# Reading the interface between a minibinder and CsiE

The target is the PRD domain of the stationary phase-inducible protein CsiE from Escherichia coli.

Target sequence: ARNFYDDTNLQALVNLCSRRLQKRFESRDIHFLCLYLQYCLLQHHAGITPQFNPLQRRWAESCLEFQVAQEIGRHWQRRALQPVPPDEPLFMALLFSMLRVPDPLR

Starting binder sequence: SPEEETQLSLGEFLERIAADEDATEEEEQERLSRWFKRRIGRNGLEDLARLIARRLARIWRDIVARERQQ

Modelled complex:
Amino acid sequence: ARNFYDDTNLQALVNLCSRRLQKRFESRDIHFLCLYLQYCLLQHHAGITPQFNPLQRRWAESCLEFQVAQEIGRHWQRRALQPVPPDEPLFMALLFSMLRVPDPLR
Amino acid sequence: SPEEETQLSLGEFLERIAADEDATEEEEQERLSRWFKRRIGRNGLEDLARLIARRLARIWRDIVARERQQ
């Protein structure tokens, strides 16, 4: 669709990520992720991109969430016809890793 | 409390930050940096926590400002 950043499409993508990562995201996390993804589609043209040093990049690339973030980046690039900054999937992976509800002891 | 804040999800914590409309971006960045540092919990990654917090604080402020204009 021409409007990839429709709220419904973004929520579906976030829900897919939740299932792929086997992580429960709370509704506020889902809401934030939709807003963040919309922001990235609208704002990264302004030149605001993450900058990681090599150690930080290696750490982000080691996260299980990185594969999902790369998948999102590929969908973003194909549907929006916009380049994705090279370090945006790394930043996204770190965000996904931080969104989980802290584990209870079960 | 710091322990209670660590139990929040990122989305819940961001909503609390937005509720304090008088906070400066620097204050929000410092709160986020401490929150990420506690969640990461690993020495040697403090620079990563600050990098994430700096960018996220700016992004979140832009998002909140845009929503308030609607």

All structures and binding effects described here are model predictions, not experimental findings.

## The edges of the interface

Problem: Binder R66, in helix 4, only grazes target Y39 and Q43. Is the R66->N design predicted to be a poorer binder than the start?

Solution: Probably so, and the start remains the incumbent. N66 hydrogen-bonds to target Y39 and rests against it, but binder D62 loses its hydrogen bond to that tyrosine and binder I59 loses contact with it. The exchange may cost more than it returns.

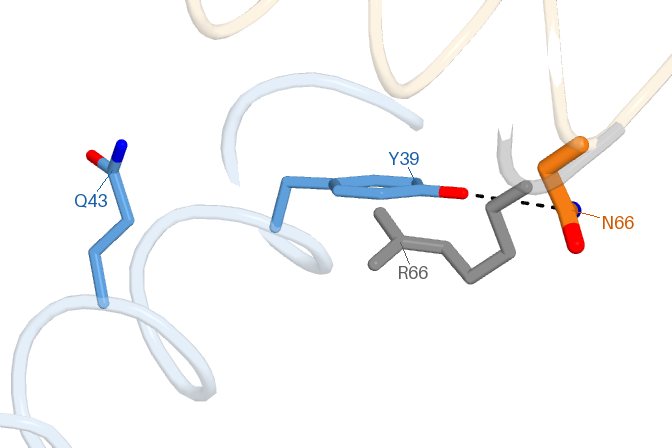
R66->N is shown with the old side chain gray, the new one orange, and target Y39 and Q43 blue. Each close-up shows one of several predicted models, with close polar atoms joined by dashes; a bond that most other predictions lack is treated as absent in the text.

Problem: Binder T6, in helix 1, has no lasting contact with the target. Give a verdict on T6->W: tighter, looser, or the same binding?

Solution: About the same, by prediction, so T6 stays. The tryptophan reaches target P104, but such a peripheral contact may bury too little surface to matter.

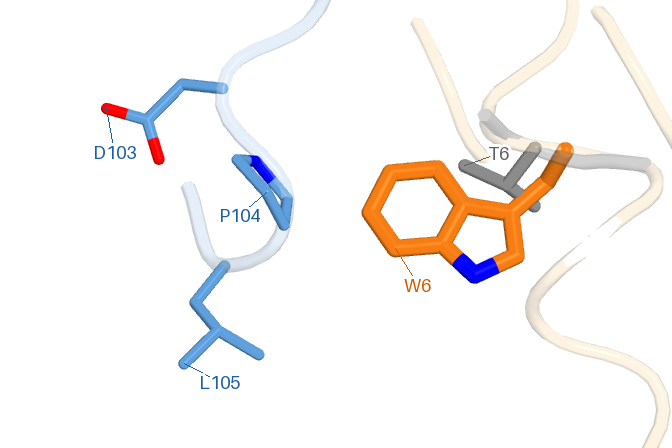
T6->W is shown with target D103, P104 and L105.

## Along binder helix 4

Problem: Binder R55 lies against target P50 and F91 and forms a salt bridge with target E88. Does R55->Y make a better binder?

Solution: Yes, it is predicted to, and this design becomes the incumbent. Y55 keeps target P50 and F91 and adds I48 and T49. A flat ring spread along this target loop appears to be worth more than the salt bridge.

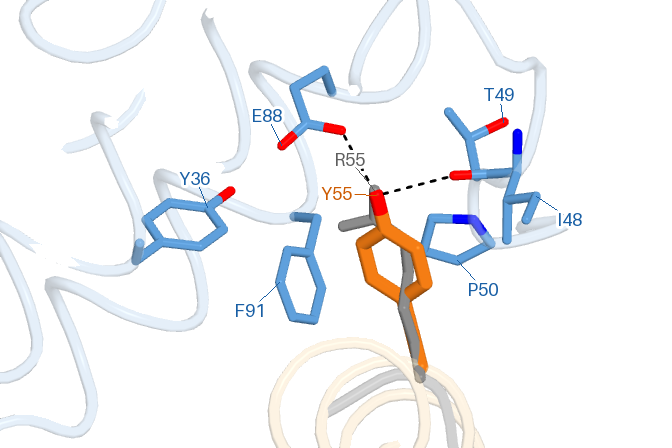
R55->Y is shown with target I48, T49, P50, E88 and F91.

Problem: Binder I59 touches target Y36, Y39 and F91. How would I59->V change the interaction?

Solution: It likely would not change predicted binding, and the incumbent stands. Valine keeps only target Y39, which suggests that isoleucine's extra carbon contributes little here.

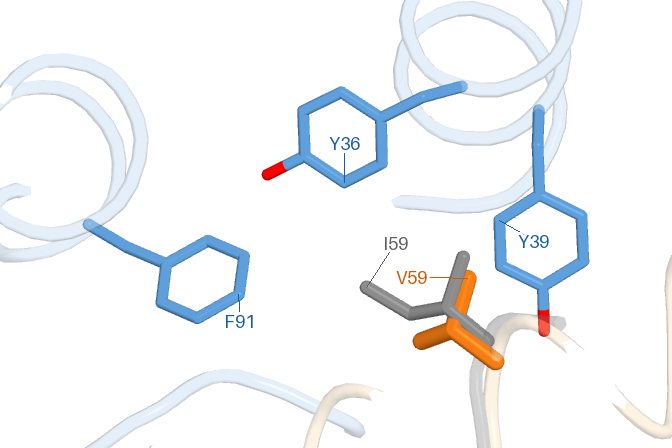
I59->V is shown with target Y36, Y39 and F91.

Problem: Binder I63 sits against target L35 and Y39. Is the I63->L design a poorer binder than the incumbent?

Solution: Yes, it is modelled as poorer and is set aside. Leucine holds target Y39 but loses L35. The two side chains are equal in size, so shape is the likely cause.

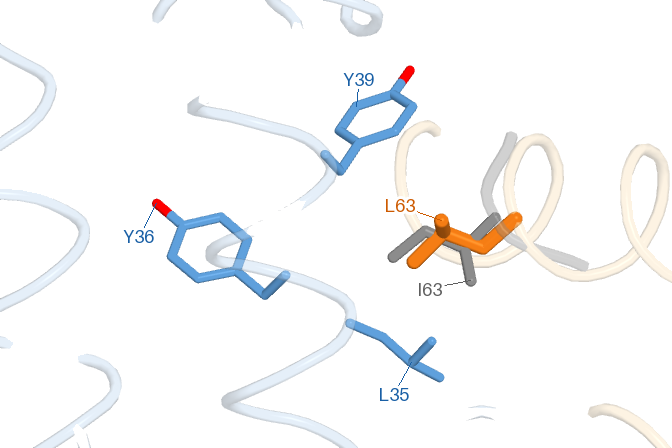
I63->L is shown with target L35, Y36 and Y39.

Problem: I63->V shortens that same binder side chain between target L35 and Y39. Is binding tighter, looser, or the same?

Solution: Looser, by prediction, so I63 stays. Valine also loses target L35. It branches near the backbone as isoleucine does, so the position seems to need both that branching and isoleucine's reach.

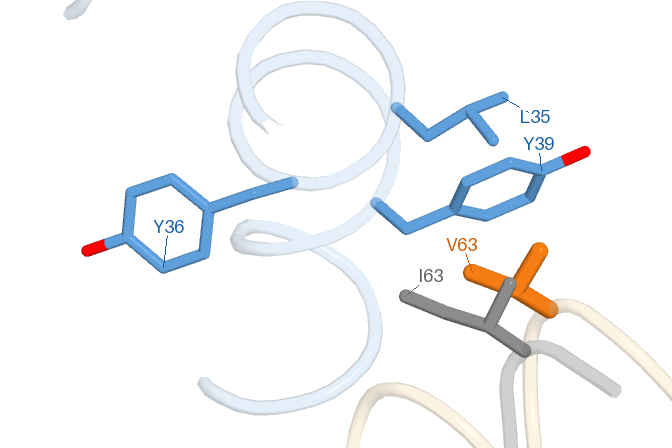
I63->V is shown with target L35, Y36 and Y39.

Problem: In the incumbent, binder I52 contacts target L94. Does I52->M make a better binder?

Solution: Yes, the predicted gain is large, and this design becomes the incumbent. M52 touches target F91, L94 and M98. Its long, flexible side chain probably settles into this hydrophobic patch more fully than a branched one can.

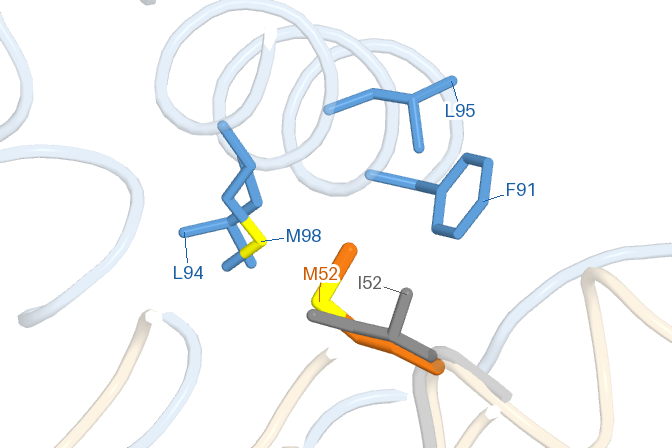
I52->M is shown with target F91, L94, L95 and M98.

## The flanks of the hydrophobic patch

Problem: Binder R39, in helix 3, touches target M98. In helix 4, binder D62 hydrogen-bonds to target Y39, and binder R66 brushes target L42 and Q43. How would R39->Q/D62->V/R66->E change the interaction?

Solution: Little change is predicted, and the incumbent stands. Q39 keeps target M98 and hydrogen-bonds to target R100. V62 makes only glancing contact, while E66 leans on target Y39. Gains and losses may cancel, or each may be small.

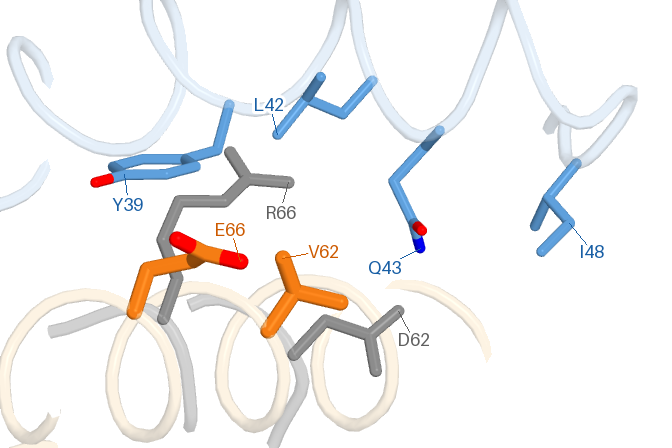
D62->V/R66->E is shown with target Y39, L42, Q43 and I48.

Problem: Binder loop residue L45 touches target L55 and W59. In helix 4, binder L51 meets target F52, and binder I59 meets target Y36 and Y39. Is L45->A/L51->P/I59->V a poorer binder than the incumbent?

Solution: No, it is predicted to be better, and all three substitutions carry forward. A45 has no lasting contact, P51 still meets target F52, and V59 touches target Q43 with a backbone hydrogen bond. Binder D47 and D62 gain hydrogen bonds to target Q56 and Q43, respectively, so the helix may have shifted favorably. I59->V was neutral alone in an earlier incumbent, and no single substitution can take the credit.

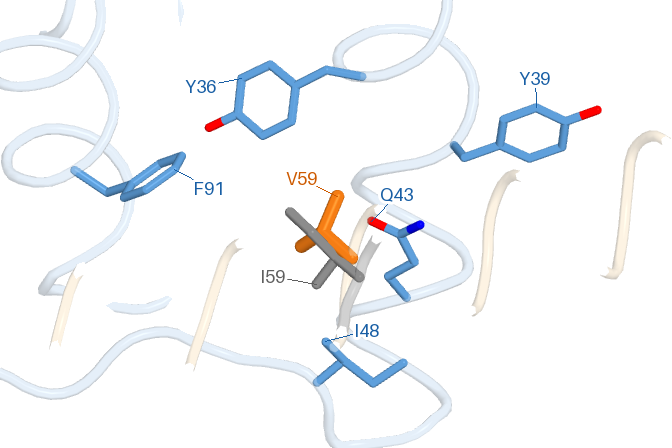
I59->V is shown with target Y36, Y39, Q43, I48 and F91.

Problem: Binder E12, in helix 2, forms a salt bridge with target R28 but lies near the like-charged target E26. Binder loop residue G44 grazes target W59. Binder E67, in helix 4, touches target L35 and hydrogen-bonds to target Y39. What is the verdict on E12->F/G44->Y/E67->M: tighter, looser, or the same?

Solution: Looser in the model, so the design is dropped. F12 still touches target R28, Y44 rests on target W59, and M67 keeps only target L35. The lost salt bridge and hydrogen bond may outweigh the added packing, though the three effects cannot be separated.

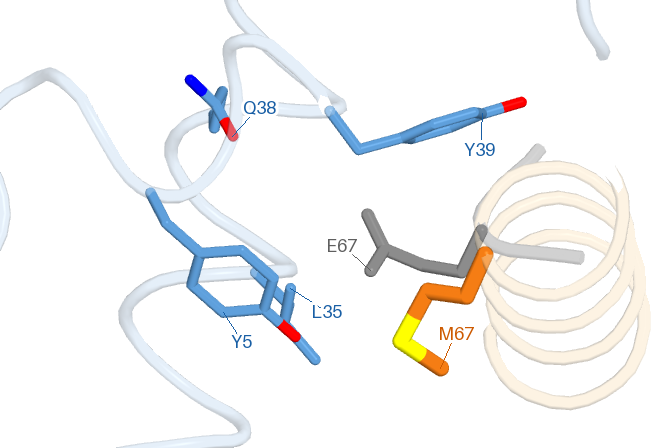
E67->M is shown with target Y5, L35, Q38 and Y39.

Problem: Binder K37, in helix 3, makes no consistent target contact. Does K37->L make a better binder?

Solution: No, predicted binding is about the same, and K37 stays. Leucine finds no partner either, so the position probably lies outside the interface.

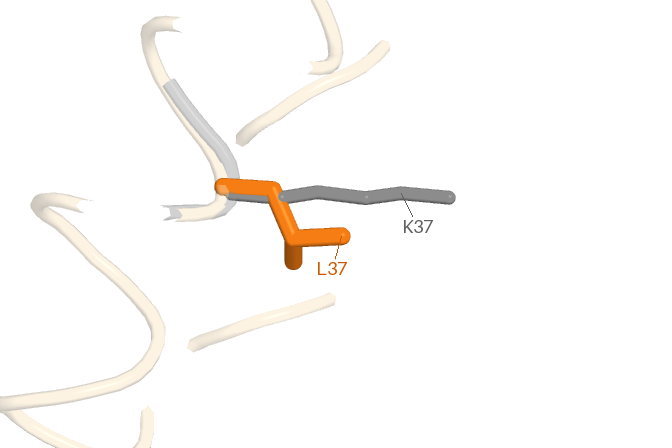
K37->L is shown with no target residue close enough to draw.

Problem: Binder R39 rests on target M98. How would R39->Q alone change the interaction?

Solution: It is expected to make little difference, and R39 stays. Glutamine keeps target M98 and adds a hydrogen bond to target R100. Such a bond may gain little because both partners could otherwise bond to water.

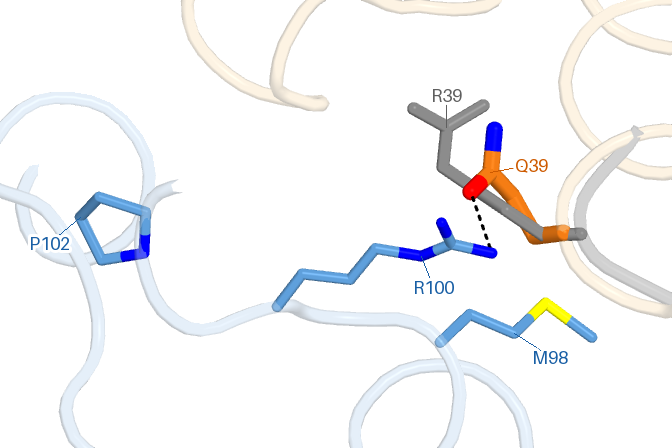
R39->Q is shown with target M98, R100 and P102.

Problem: Binder F36, in helix 3, touches target L95 and M98, binder loop residue E46 has no regular partner, and binder E67 meets target L35 and Y39. Is F36->M/E46->Y/E67->L a poorer binder than the incumbent?

Solution: Yes, it is computed to be poorer and is not kept. Y46 gains target L55, Q56 and W59, but M36 loses target L95 and L67 loses target Y39. Both designs that replace E67 fare worse, which hints that its hydrogen bond matters, although neither isolates it.

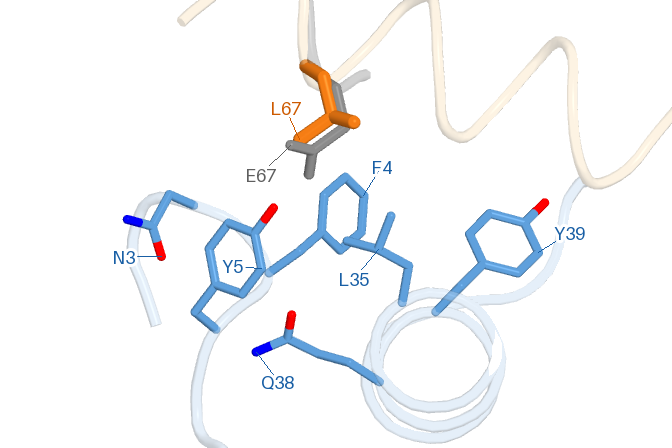
E67->L is shown with target Y5, L35, Q38 and Y39.

## Around target F32 and F91

Problem: Binder L56, in helix 4, spans target F32 and F91. Give a verdict on L56->I: tighter, looser, or the same?

Solution: Looser, by prediction, so L56 stays. Isoleucine keeps target F91 but loses F32. Moving the branch toward the backbone probably stops the side chain from meeting both rings.

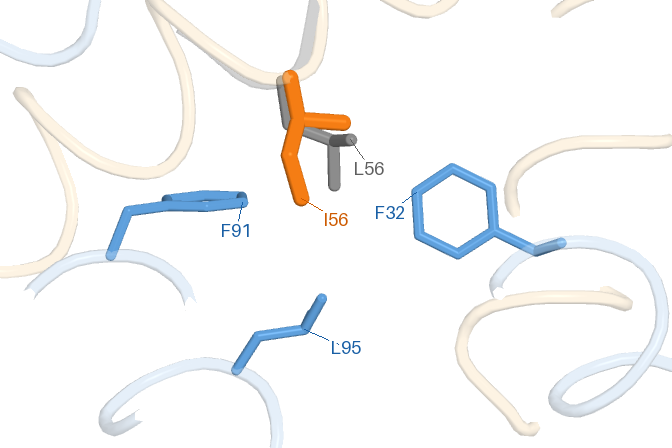
L56->I is shown with target F32, F91 and L95.

Problem: Binder L14, in helix 2, touches target F32. Binder Y55 covers target I48, T49, P50 and F91 and hydrogen-bonds to target E88. Binder D62 touches target I48 and hydrogen-bonds to target Q43. Does L14->I/Y55->F/D62->Y make a better binder?

Solution: No, it is predicted to be far worse, and the incumbent stands. I14 scarcely reaches target F32, and F55 loses target E88 while gaining Y36. Y62 trades the bond to target Q43 for one to the backbone of target L42. Poorer packing and lost polar contacts may both contribute, but the blame cannot be divided.

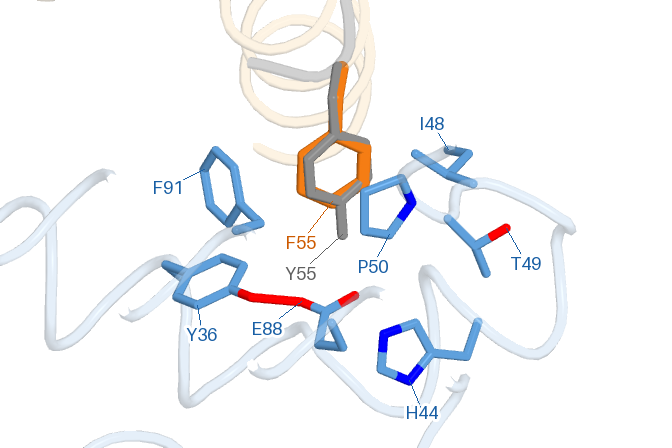
Y55->F is shown with target Y36, I48, T49, P50, E88 and F91.

Problem: Binder Y55 has its ring on target I48, T49, P50 and F91 and a hydrogen bond to target E88. How would Y55->H change the interaction?

Solution: Predicted binding is about the same, and Y55 stays. Histidine loses target E88 but keeps the other four contacts. Ring packing therefore seems to matter more than the hydrogen bond, whose loss alone is unlikely to explain the previous result.

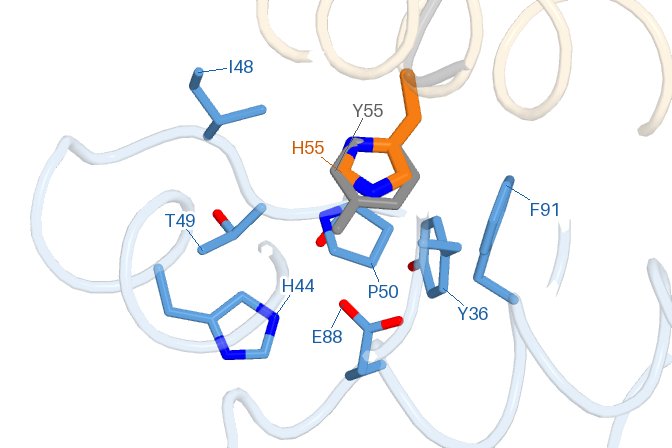
Y55->H is shown with target I48, T49, P50, E88 and F91.

## The whole interface

The best design carries L45->A/L51->P/I52->M/R55->Y/I59->V and is predicted to bind far better than the start.

Final binder sequence: SPEEETQLSLGEFLERIAADEDATEEEEQERLSRWFKRRIGRNGAEDLARPMARYLARVWRDIVARERQQ

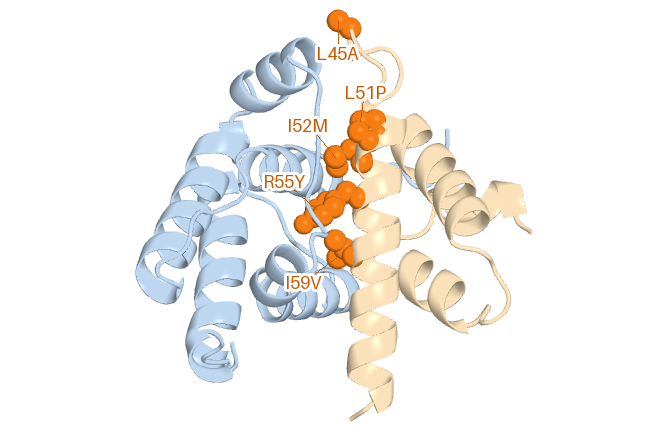
The final complex is shown with the target pale blue, the binder pale orange, and side chains that differ from the start as orange spheres.

The predictions favor a binder whose helix 4 closely fits the target's hydrophobic surface. They prefer a long, flexible methionine at binder position 52, against target F52, F91, L94, L95 and M98. At binder position 55 they prefer a ring, tyrosine or histidine, along the target loop from I48 to P50. Branching matters too: binder L56 spans target F32 and F91, while binder I63 spans target L35 and Y39. Binder A45, P51 and V59 are favored as a set.

With less certainty, because these positions changed only in combinations, the predictions favor keeping binder L14 and F36 for packing, and binder E12, D62 and E67 as polar partners of target R28, Q43 and Y39, respectively. They show no benefit from hydrophobic residues at binder positions 6 and 37. They argue against reshaping binder L56 or I63, and against trading the polar contacts at the rim for more hydrophobic bulk.